# Shaping a minibinder against a Bacillota Zn peptidase

Our target was a Zn peptidase from Bacillota.

Target sequence: MKELIHQLVRKYRTNCPFDIAKALGIHIRYCDLGSTTKGLYYHKLRRRFIVIHNGLTPEWERFVCAHELGHDRLHKGISRFFMEEHSYFSSGKFEQQANRFAVLLLSAGNPPLADETLDHYLPRIGLPKETALFFDHKTEQ

Starting minibinder: SNHDFDSMPDLIEAQLKEAKPSHYEGILGFIKWVQKDEPGDLDDDEKKRLEKLKQKVKKLIAEQ

Modelled complex:
């Protein structure tokens, strides 16, 4: 996964998921997905779409766009309709991989400072605090 | 390619079969968006099927 992120960032010279999606020919749309769904990814007739719930904060909009882009890059040929508000932790493997993809992409080129906590890091790079759960956990060093 | 759906109603039906109640509002919003803002290549049959799916999802939400 980290190698895929490095290849994307190098190729497109950005970690912006909106710019990468556009460069890949993925259409970005906004609609009212109700109170619990933040985004979806689908393809039809060889066109690919990221749909983002309207009214998200800028941090959530970026994260949702990166998450759905993760589905395009990792789960080709599968339409994924539902990023739930409560899907941070209990989703299947595909959702966990898309969440991991998103945090790796959005943190690319701007790593944590020495001894920086996630509580300080996430706001600094414009990520929602809830995304702390998707960072790689390591055994005690 | 094997997972490309030929019609929007077939795509939505497949997702609805796997959906949990928490997904119904999102599915409803997506149906409305397809009907209005992403008209694509919807034929008359697809339009009728989407309208029926919309009403089905509205009933499922109301049963919550």
């Amino acid at each position: 996964m980290k190698e895929l992120i490095h290849q994307l960032v190098r190729k497109y010279r950005t970690n912006c998921p909106f710019d990468i999606a556009k460069a890949l020919g993925i259409h970005i749309r906004y609609c009212d997905l109700g109170s619990t769904t933040k985004g979806l990814y689908y393809h039809k007739l060889r066109r690919r779409f990221i749909v983002i719930h309207n009214g998200l904060t800028p941090e959530w909009e970026r994260f949702v766009c990166a998450h759905e882009l993760g589905h395009d890059r990792l789960h080709k040929g599968i339409s994924r309709f539902f990023m739930e508000e409560h899907s941070y932790f209990s989703s299947g493997k595909f959702e966990q991989q898309a969440n991991r993809f998103a945090v790796l992409l959005l943190s690319a080129g701007n790593p944590p400072l020495a001894d920086e906590t996630l509580d300080h890091y996430l706001p600094r790079i414009g990520l929602p605090k809830e995304t702390a759960l998707f960072f790689d956990h390591k055994t005690e060093q | 390619s094997n997972h490309d759906f030929d019609s929007m109603p077939d795509l939505i039906e497949a997702q609805l079969k796997e959906a949990k109640p928490s997904h119904y509002e999102g599915i409803l919003g997506f149906i409305k968006w397809v009907q209005k803002d992403e008209p694509g290549d919807l034929d008359d049959d697809e339009k009728k099927r989407l309208e029926k799916l919309k009403q089905k999802v509205k009933k499922l939400i109301a049963e919550q």

Every structure here was computed, and every binding outcome was inferred from those predictions rather than measured.

## The helices and the target's aromatic patch

Let's begin with Leu11Glu, in the binder's first helix. This candidate scored below the starting sequence, which remained the working design. Leucine had rested against the target's Tyr42 and Phe81, and with glutamate there the binder could no longer be placed reliably. A likely reason is that a carboxylate pays heavily for leaving water, and aromatic rings offer it little in return.

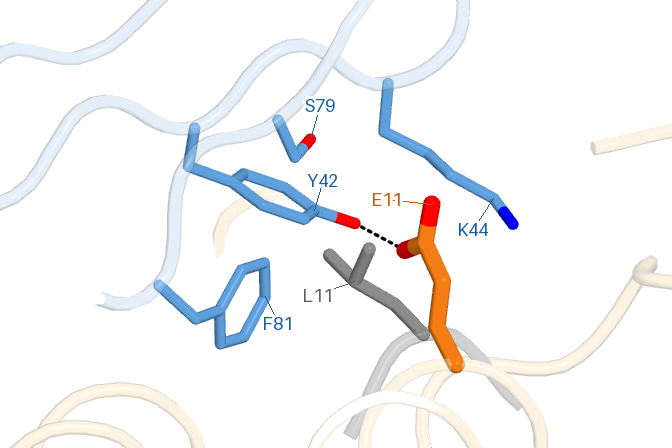
Leu11Glu, with the old side chain in gray, the new one in orange, and the target's Tyr42, Lys44, Ser79 and Phe81 in blue. Dashes in these pictures mark polar contacts in a single prediction; the text counts only contacts that most of the models share.

Next came His3Ser with Phe30Val, and the pair scored below the working design. His3, in the binder's opening loop, had only grazed the target, whereas Phe30 had reached from the second helix to the target's Leu40, Tyr42 and Phe81. No dependable pose emerged. I would suspect the loss of that large ring, though the substitutions were not tested separately.

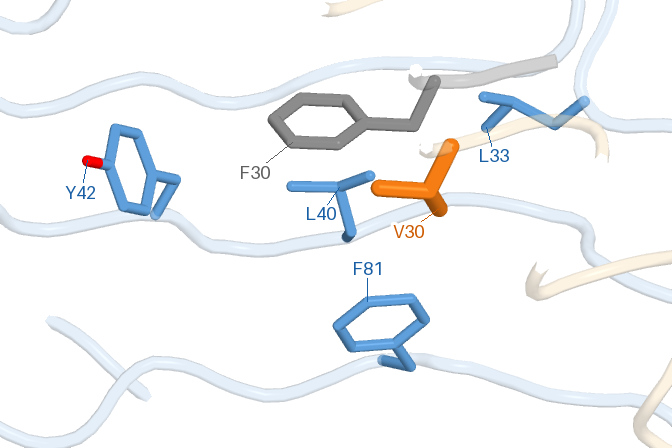
Phe30Val beside the target's Leu33, Leu40, Tyr42 and Phe81.

Combining Asp6Glu with Leu11Tyr also gave a score below the working design. The binder's loop residue Asp6 had scarcely met the target's Lys44, so attention falls on position 11. Tyrosine may have been too bulky or too polar for leucine's place against the target's Tyr42 and Phe81, but the pose was too uncertain to tell.

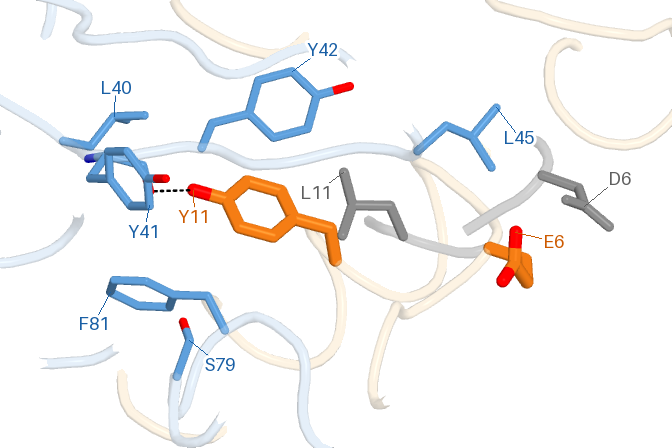
Leu11Tyr and Asp6Glu, with the target's Leu40, Tyr42, Leu45 and Phe81.

What about His23Asp, in the second helix? It scored below the working design, again without a trustworthy pose. Histidine had leaned on the target's Phe82 and Glu84 and made a hydrogen bond to the latter. Aspartate took away the ring and would have set one negative charge near another, either of which could account for the drop.

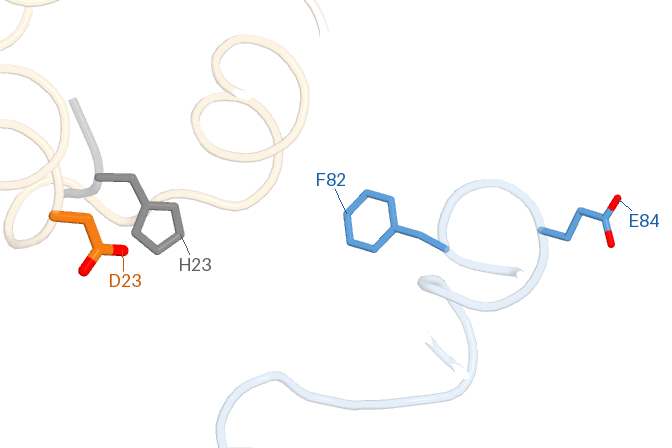
His23Asp next to the target's Phe82 and Glu84.

## Where the helices met the target's loops

Staying on the second helix, Gly26Ala with Val34Thr scored above the working design, and both were carried forward. Glycine had hardly reached the target's Leu33 and Thr37, while alanine's methyl group settled against them. Binder position 34 made no lasting contact before or after.

Elsewhere, the binder's Phe5 and Trp33 gained hydrogen bonds to the backbone of the target's Leu45 and Tyr30, respectively, while its Ser22 and His23 lost contacts with the target's Glu84. The methyl group is a tempting explanation, but the gain belonged to the pair.

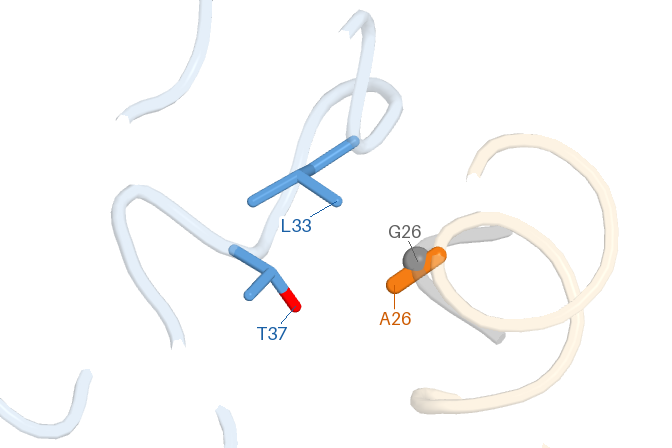
Gly26Ala facing the target's Leu33 and Thr37.

On that background, Leu11Phe with His23Lys scored below the working design. Phenylalanine kept contact with the target's Tyr42 but exchanged its Phe81 for Leu40. Lysine gave up histidine's packing against the target's Phe82 and merely brushed Thr37, and the binder's Met8 came away from the target's Lys44. Both substituted positions had thus let go of a target phenylalanine, which plausibly contributed.

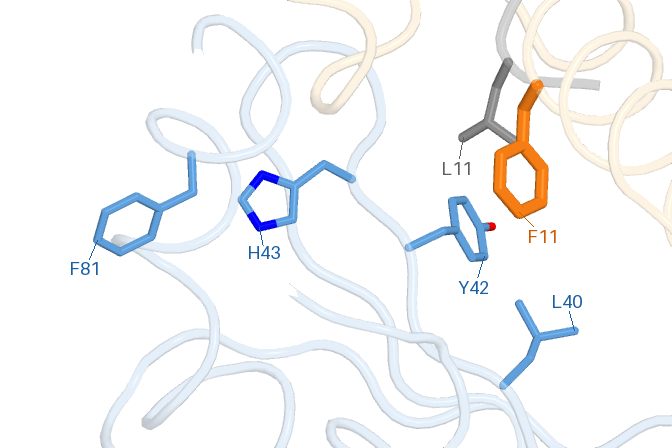
Leu11Phe among the target's Leu40, Tyr42, His43 and Phe81.

Now consider Gln15Met, alone in the first helix. It scored far above the working design and took its place. Glutamine had lain against the target's Arg80 and Phe81, hydrogen bonding to the backbone of Ser79 and Phe81. Methionine dropped those bonds and nestled against the target's Phe81 and Phe82.

The binder's Phe5, Ala14 and Glu18 also closed in on the target's Phe81, although binder Phe30 left that ring and binder Met8 left the target's Tyr42. My reading is that a flexible, nonpolar chain suited these rings better than an amide, whose hydrogen bonds partly just replace those it makes with water.

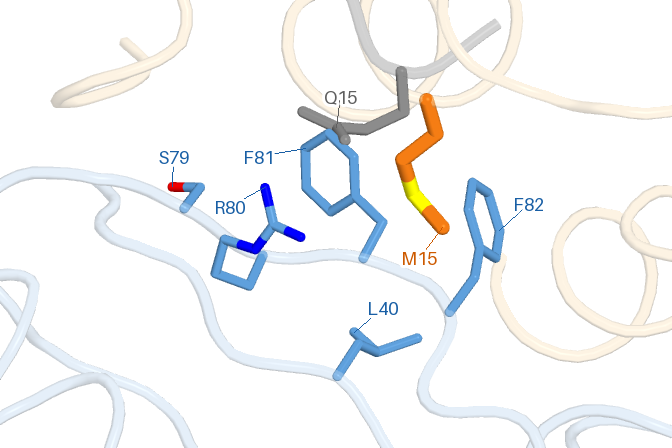
Gln15Met with the target's Leu40, Ser79, Arg80, Phe81 and Phe82.

The following candidate joined Glu25Asp to the reversal Ala26Gly, and it scored above the working design. Aspartate preserved glutamate's hydrogen bonds to the backbone and side chain of the target's Ser35 and added packing against Gly34. Glycine surrendered alanine's snug contact with the target's Leu33 and Thr37, while the binder's Phe30 picked up Leu33. Perhaps the shorter side chains together let the second helix sit more comfortably on this loop. Both were kept, so the working design now carried Gln15Met, Glu25Asp and Val34Thr.

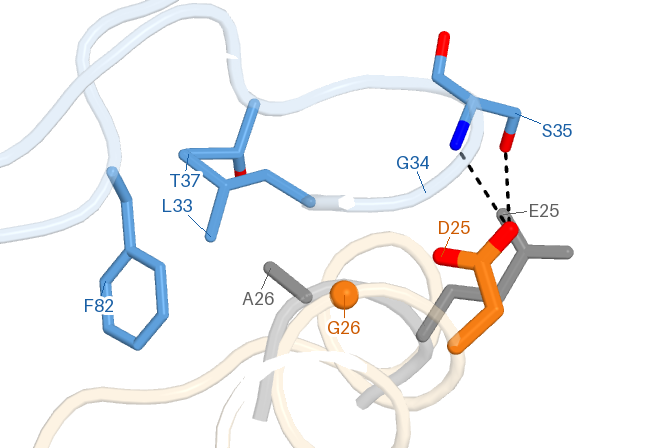
Glu25Asp and Ala26Gly near the target's Leu33, Gly34, Ser35, Thr37 and Phe82.

## The opening loop and the target's strand

Asp4Met together with Asp25Asn scored below the working design. The binder's Asp4 had lain along the target's His43, Lys44 and Leu45, hydrogen bonding to the backbone from Lys44 through Arg46. Methionine retained only the His43 contact. Asparagine, meanwhile, lost the bonds to the target's Ser35 and just skimmed Gly34. New salt bridges, from binder Asp41 to target Arg47 and binder Glu46 to target Lys44, apparently could not make up for loosening both polar attachments.

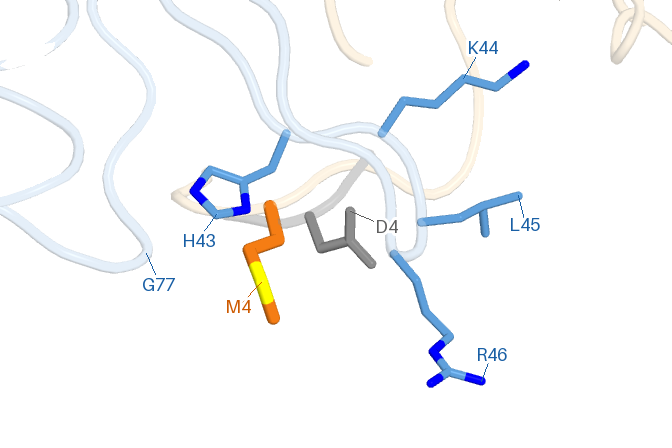
Asp4Met alongside the target's His43, Lys44, Leu45, Arg46 and Gly77.

With Asp4Glu and Gly29Glu, the score was about level, and the working design stayed as it was. Glutamate at position 4 still bonded to the backbone of the target's Leu45 and Arg46, suggesting that either acid could serve. On the second helix, Glu29 pressed against the target's Asp32, bringing like charges together where glycine had made little contact. The binder's Asn2 and His3 gained hydrogen bonds to the target's backbone while its Phe30 lost packing, so gains and losses may have cancelled.

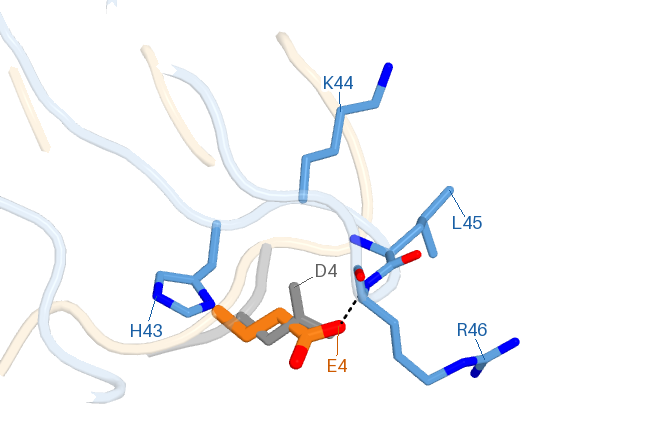
Asp4Glu with the target's His43, Lys44, Leu45 and Arg46.

His3Met, on its own, scored much the same as the working design and was not kept. The backbone of His3 had made a hydrogen bond to the target's Ser79, whereas methionine only glanced off the target's His43 and Gly77. That bond, so near the end of the chain, seems to have been dispensable.

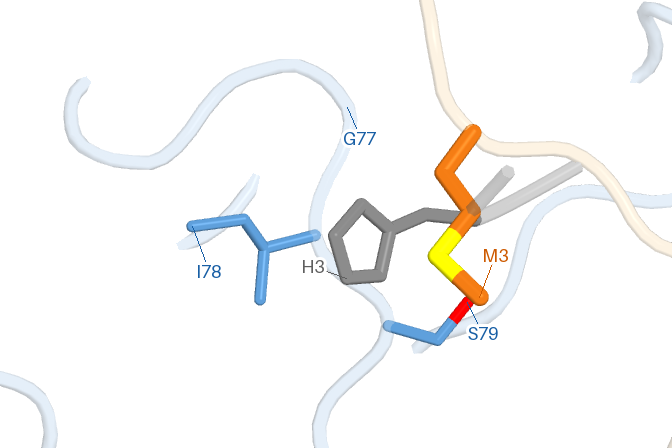
His3Met near the target's Gly77, Ile78 and Ser79.

## The centre and rim of the interface

Leu11Trp arrived with Asp25Leu, and this candidate scored far below the working design. It had no credible pose, so we can reason only from the old contacts. Tryptophan may have crowded the space beside the target's Tyr42 and Phe81, and a leucine side chain could not reproduce aspartate's hydrogen bonds to the target's Ser35. Their shares in the loss are unknown.

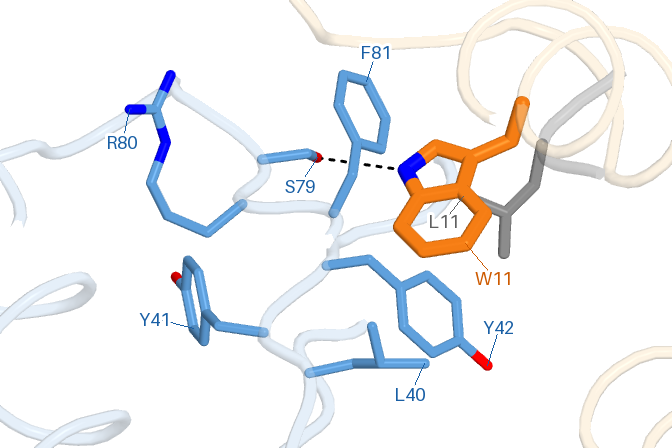
Leu11Trp amid the target's Leu40, Tyr41, Tyr42, Ser79, Arg80 and Phe81.

In the loop after the second helix, Glu38Ala left the score essentially unchanged and was not adopted. In the starting complex, this glutamate had formed salt bridges with the target's Arg29 and Arg47. By now it had no persistent partner, and neither did alanine, so there was probably little to lose.

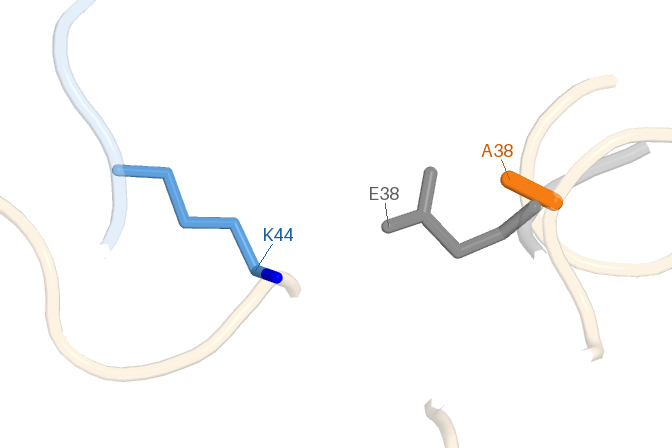
Glu38Ala, shown with the target's Lys44.

Phe5Arg and Glu18Pro together scored below the working design. The binder's Phe5 had paired its backbone with that of the target's His43 and Leu45, and both original residues had touched the target's Phe81. Neither replacement held a stable contact. The binder shifted, its Asp4 losing backbone bonds to the target while its Trp33 moved onto the target's Tyr42 and Val51. Trading a ring for a charge could have done this, as could proline disturbing the end of the first helix.

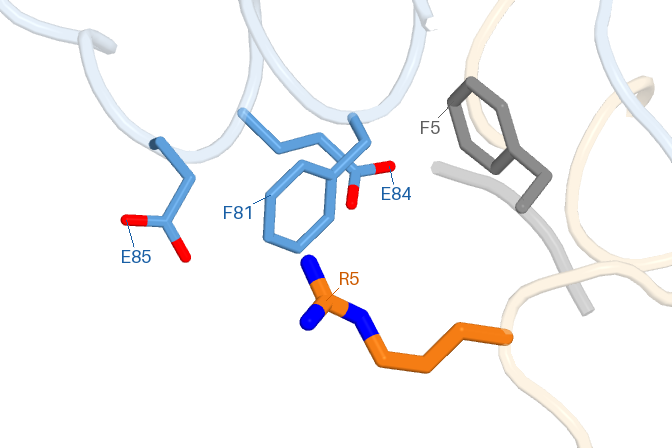
Phe5Arg, with the old binder laid onto the new pose, near the target's Phe81, Glu84 and Glu85.

Then came Ala19Glu, between the helices, and Ile27Leu, on the second helix. Their score fell below that of the working design. Both original residues had rested on the target's Phe82. Glutamate went to the target's Phe81 instead, and leucine found no regular partner. The binder's Phe5, Asp25 and Phe30 also lost some packing. The fit around that target ring may depend on shape closely enough to distinguish even isoleucine from leucine, though the added charge could equally be responsible.

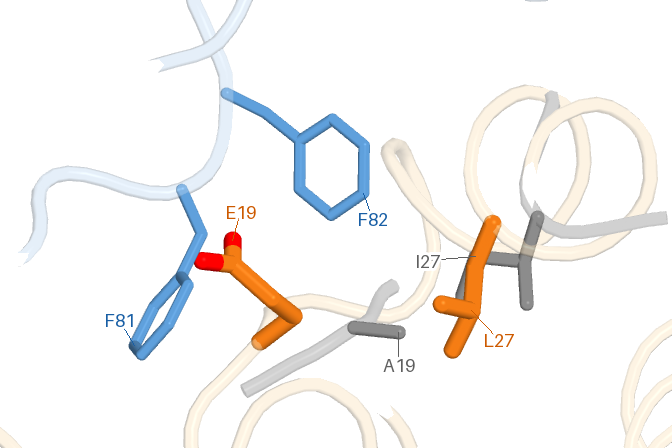
Ala19Glu and Ile27Leu around the target's Phe81 and Phe82.

Ser22Thr, at the start of the second helix, scored on a par with the working design, so serine stayed. Both residues hydrogen bonded to the target's Thr36 through their own backbone, which presumably explains why an extra methyl group mattered so little.

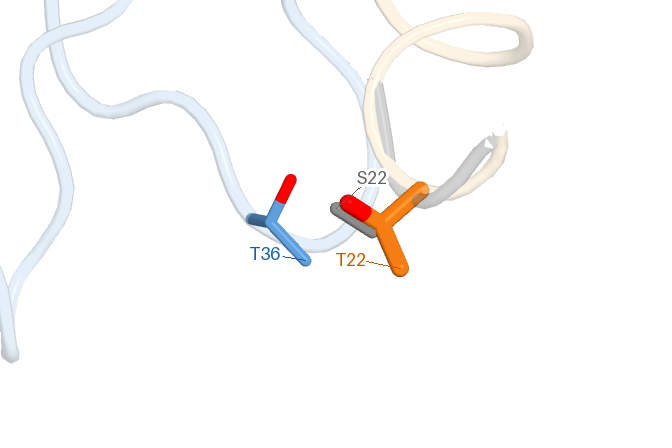
Ser22Thr beside the target's Thr36.

Back on the first helix, Leu11Arg scored far below the working design. Arginine still lay against the target's Tyr42 and Phe81, and it added hydrogen bonds to the target's Ser79 and the backbone of His43. Binder Asp41 even gained a salt bridge to target Arg47. But the binder's Asp4 lost its bonds to the backbone of the target's Lys44 and Leu45. I would infer that burying a charge and unsettling the opening loop cost much more than the new bonds repaid.

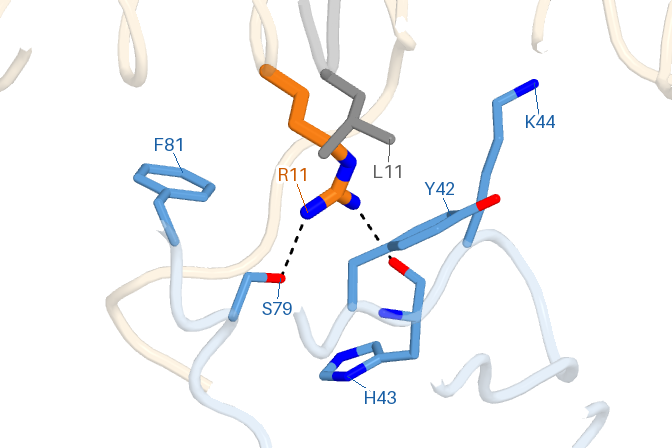
Leu11Arg among the target's Tyr42, His43, Lys44, Ser79 and Phe81.

Gly26Ala returned in the company of Trp33His, and the pair scored about even with the working design, so neither was retained. Alanine turned glycine's faint contacts into packing against the target's Leu33, Thr37 and Phe82, while the binder's Phe30 lost Leu33. Farther along the second helix, histidine kept tryptophan's contact with the target's Cys31 but not Arg29. These effects may have offset each other, and binder positions 26 and 30 seemed to compete for the same target leucine.

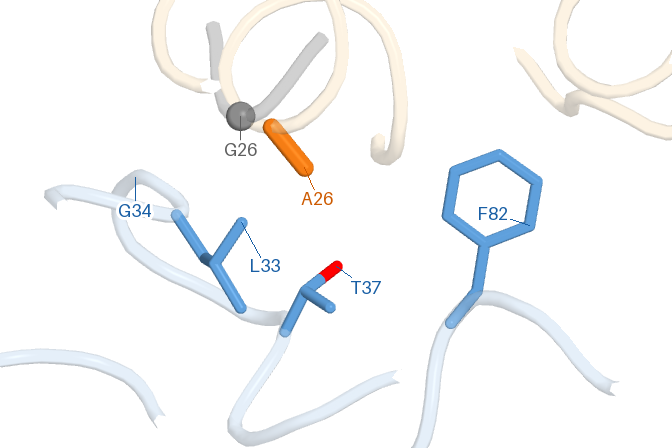
Gly26Ala with the target's Leu33, Gly34, Thr37 and Phe82.

## The interface as a whole

The best design overall carried Gln15Met, Glu25Asp and Val34Thr. It scored far above the start, and its interface was predicted with confidence.

Final sequence: SNHDFDSMPDLIEAMLKEAKPSHYDGILGFIKWTQKDEPGDLDDDEKKRLEKLKQKVKKLIAEQ

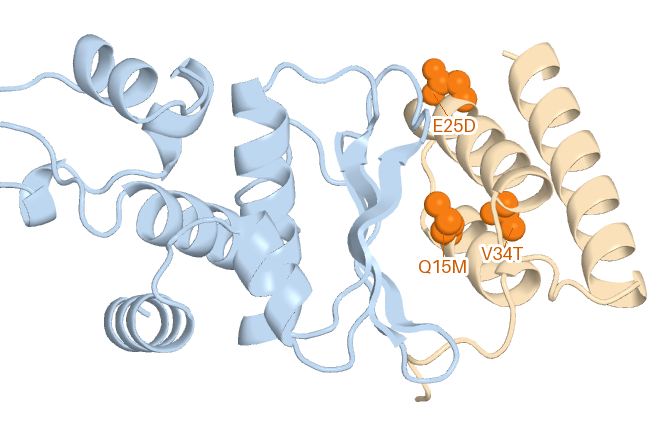
The whole final complex, with the target in pale blue, the binder in pale orange, and the side chains from Gln15Met, Glu25Asp and Val34Thr as orange spheres.

So what did this target want? Above all, the predictions favored well-fitted nonpolar side chains around its Tyr42, Phe81 and Phe82. Methionine at binder position 15 was the only improvement traced to a single substitution. Leucine was preferred at 11, where either charge lowered the score, as did every candidate with an aromatic replacement, although each of those carried a second substitution. The binder's Phe5, Met8, Ala19, Ile27 and Phe30 filled out this surface.

Around it, the predictions favored specific polar partners on the binder: an acid at 4 for the target's backbone near Leu45, histidine at 23 for the target's Phe82 and Glu84, and aspartate at 25 for the target's Ser35. The evidence at 4 and 25 came from paired substitutions. Position 26 accommodated glycine or alanine, and positions 3, 22 and 38 tolerated the single substitutions tried.

For stronger predicted binding, then, avoid charge or extra bulk at binder position 11, aspartate at 23, and the loss of the acids at 4 and 25. Be wary, too, of new hydrogen bonds or salt bridges that come at the expense of the aromatic packing or the opening loop's hold on the target's backbone.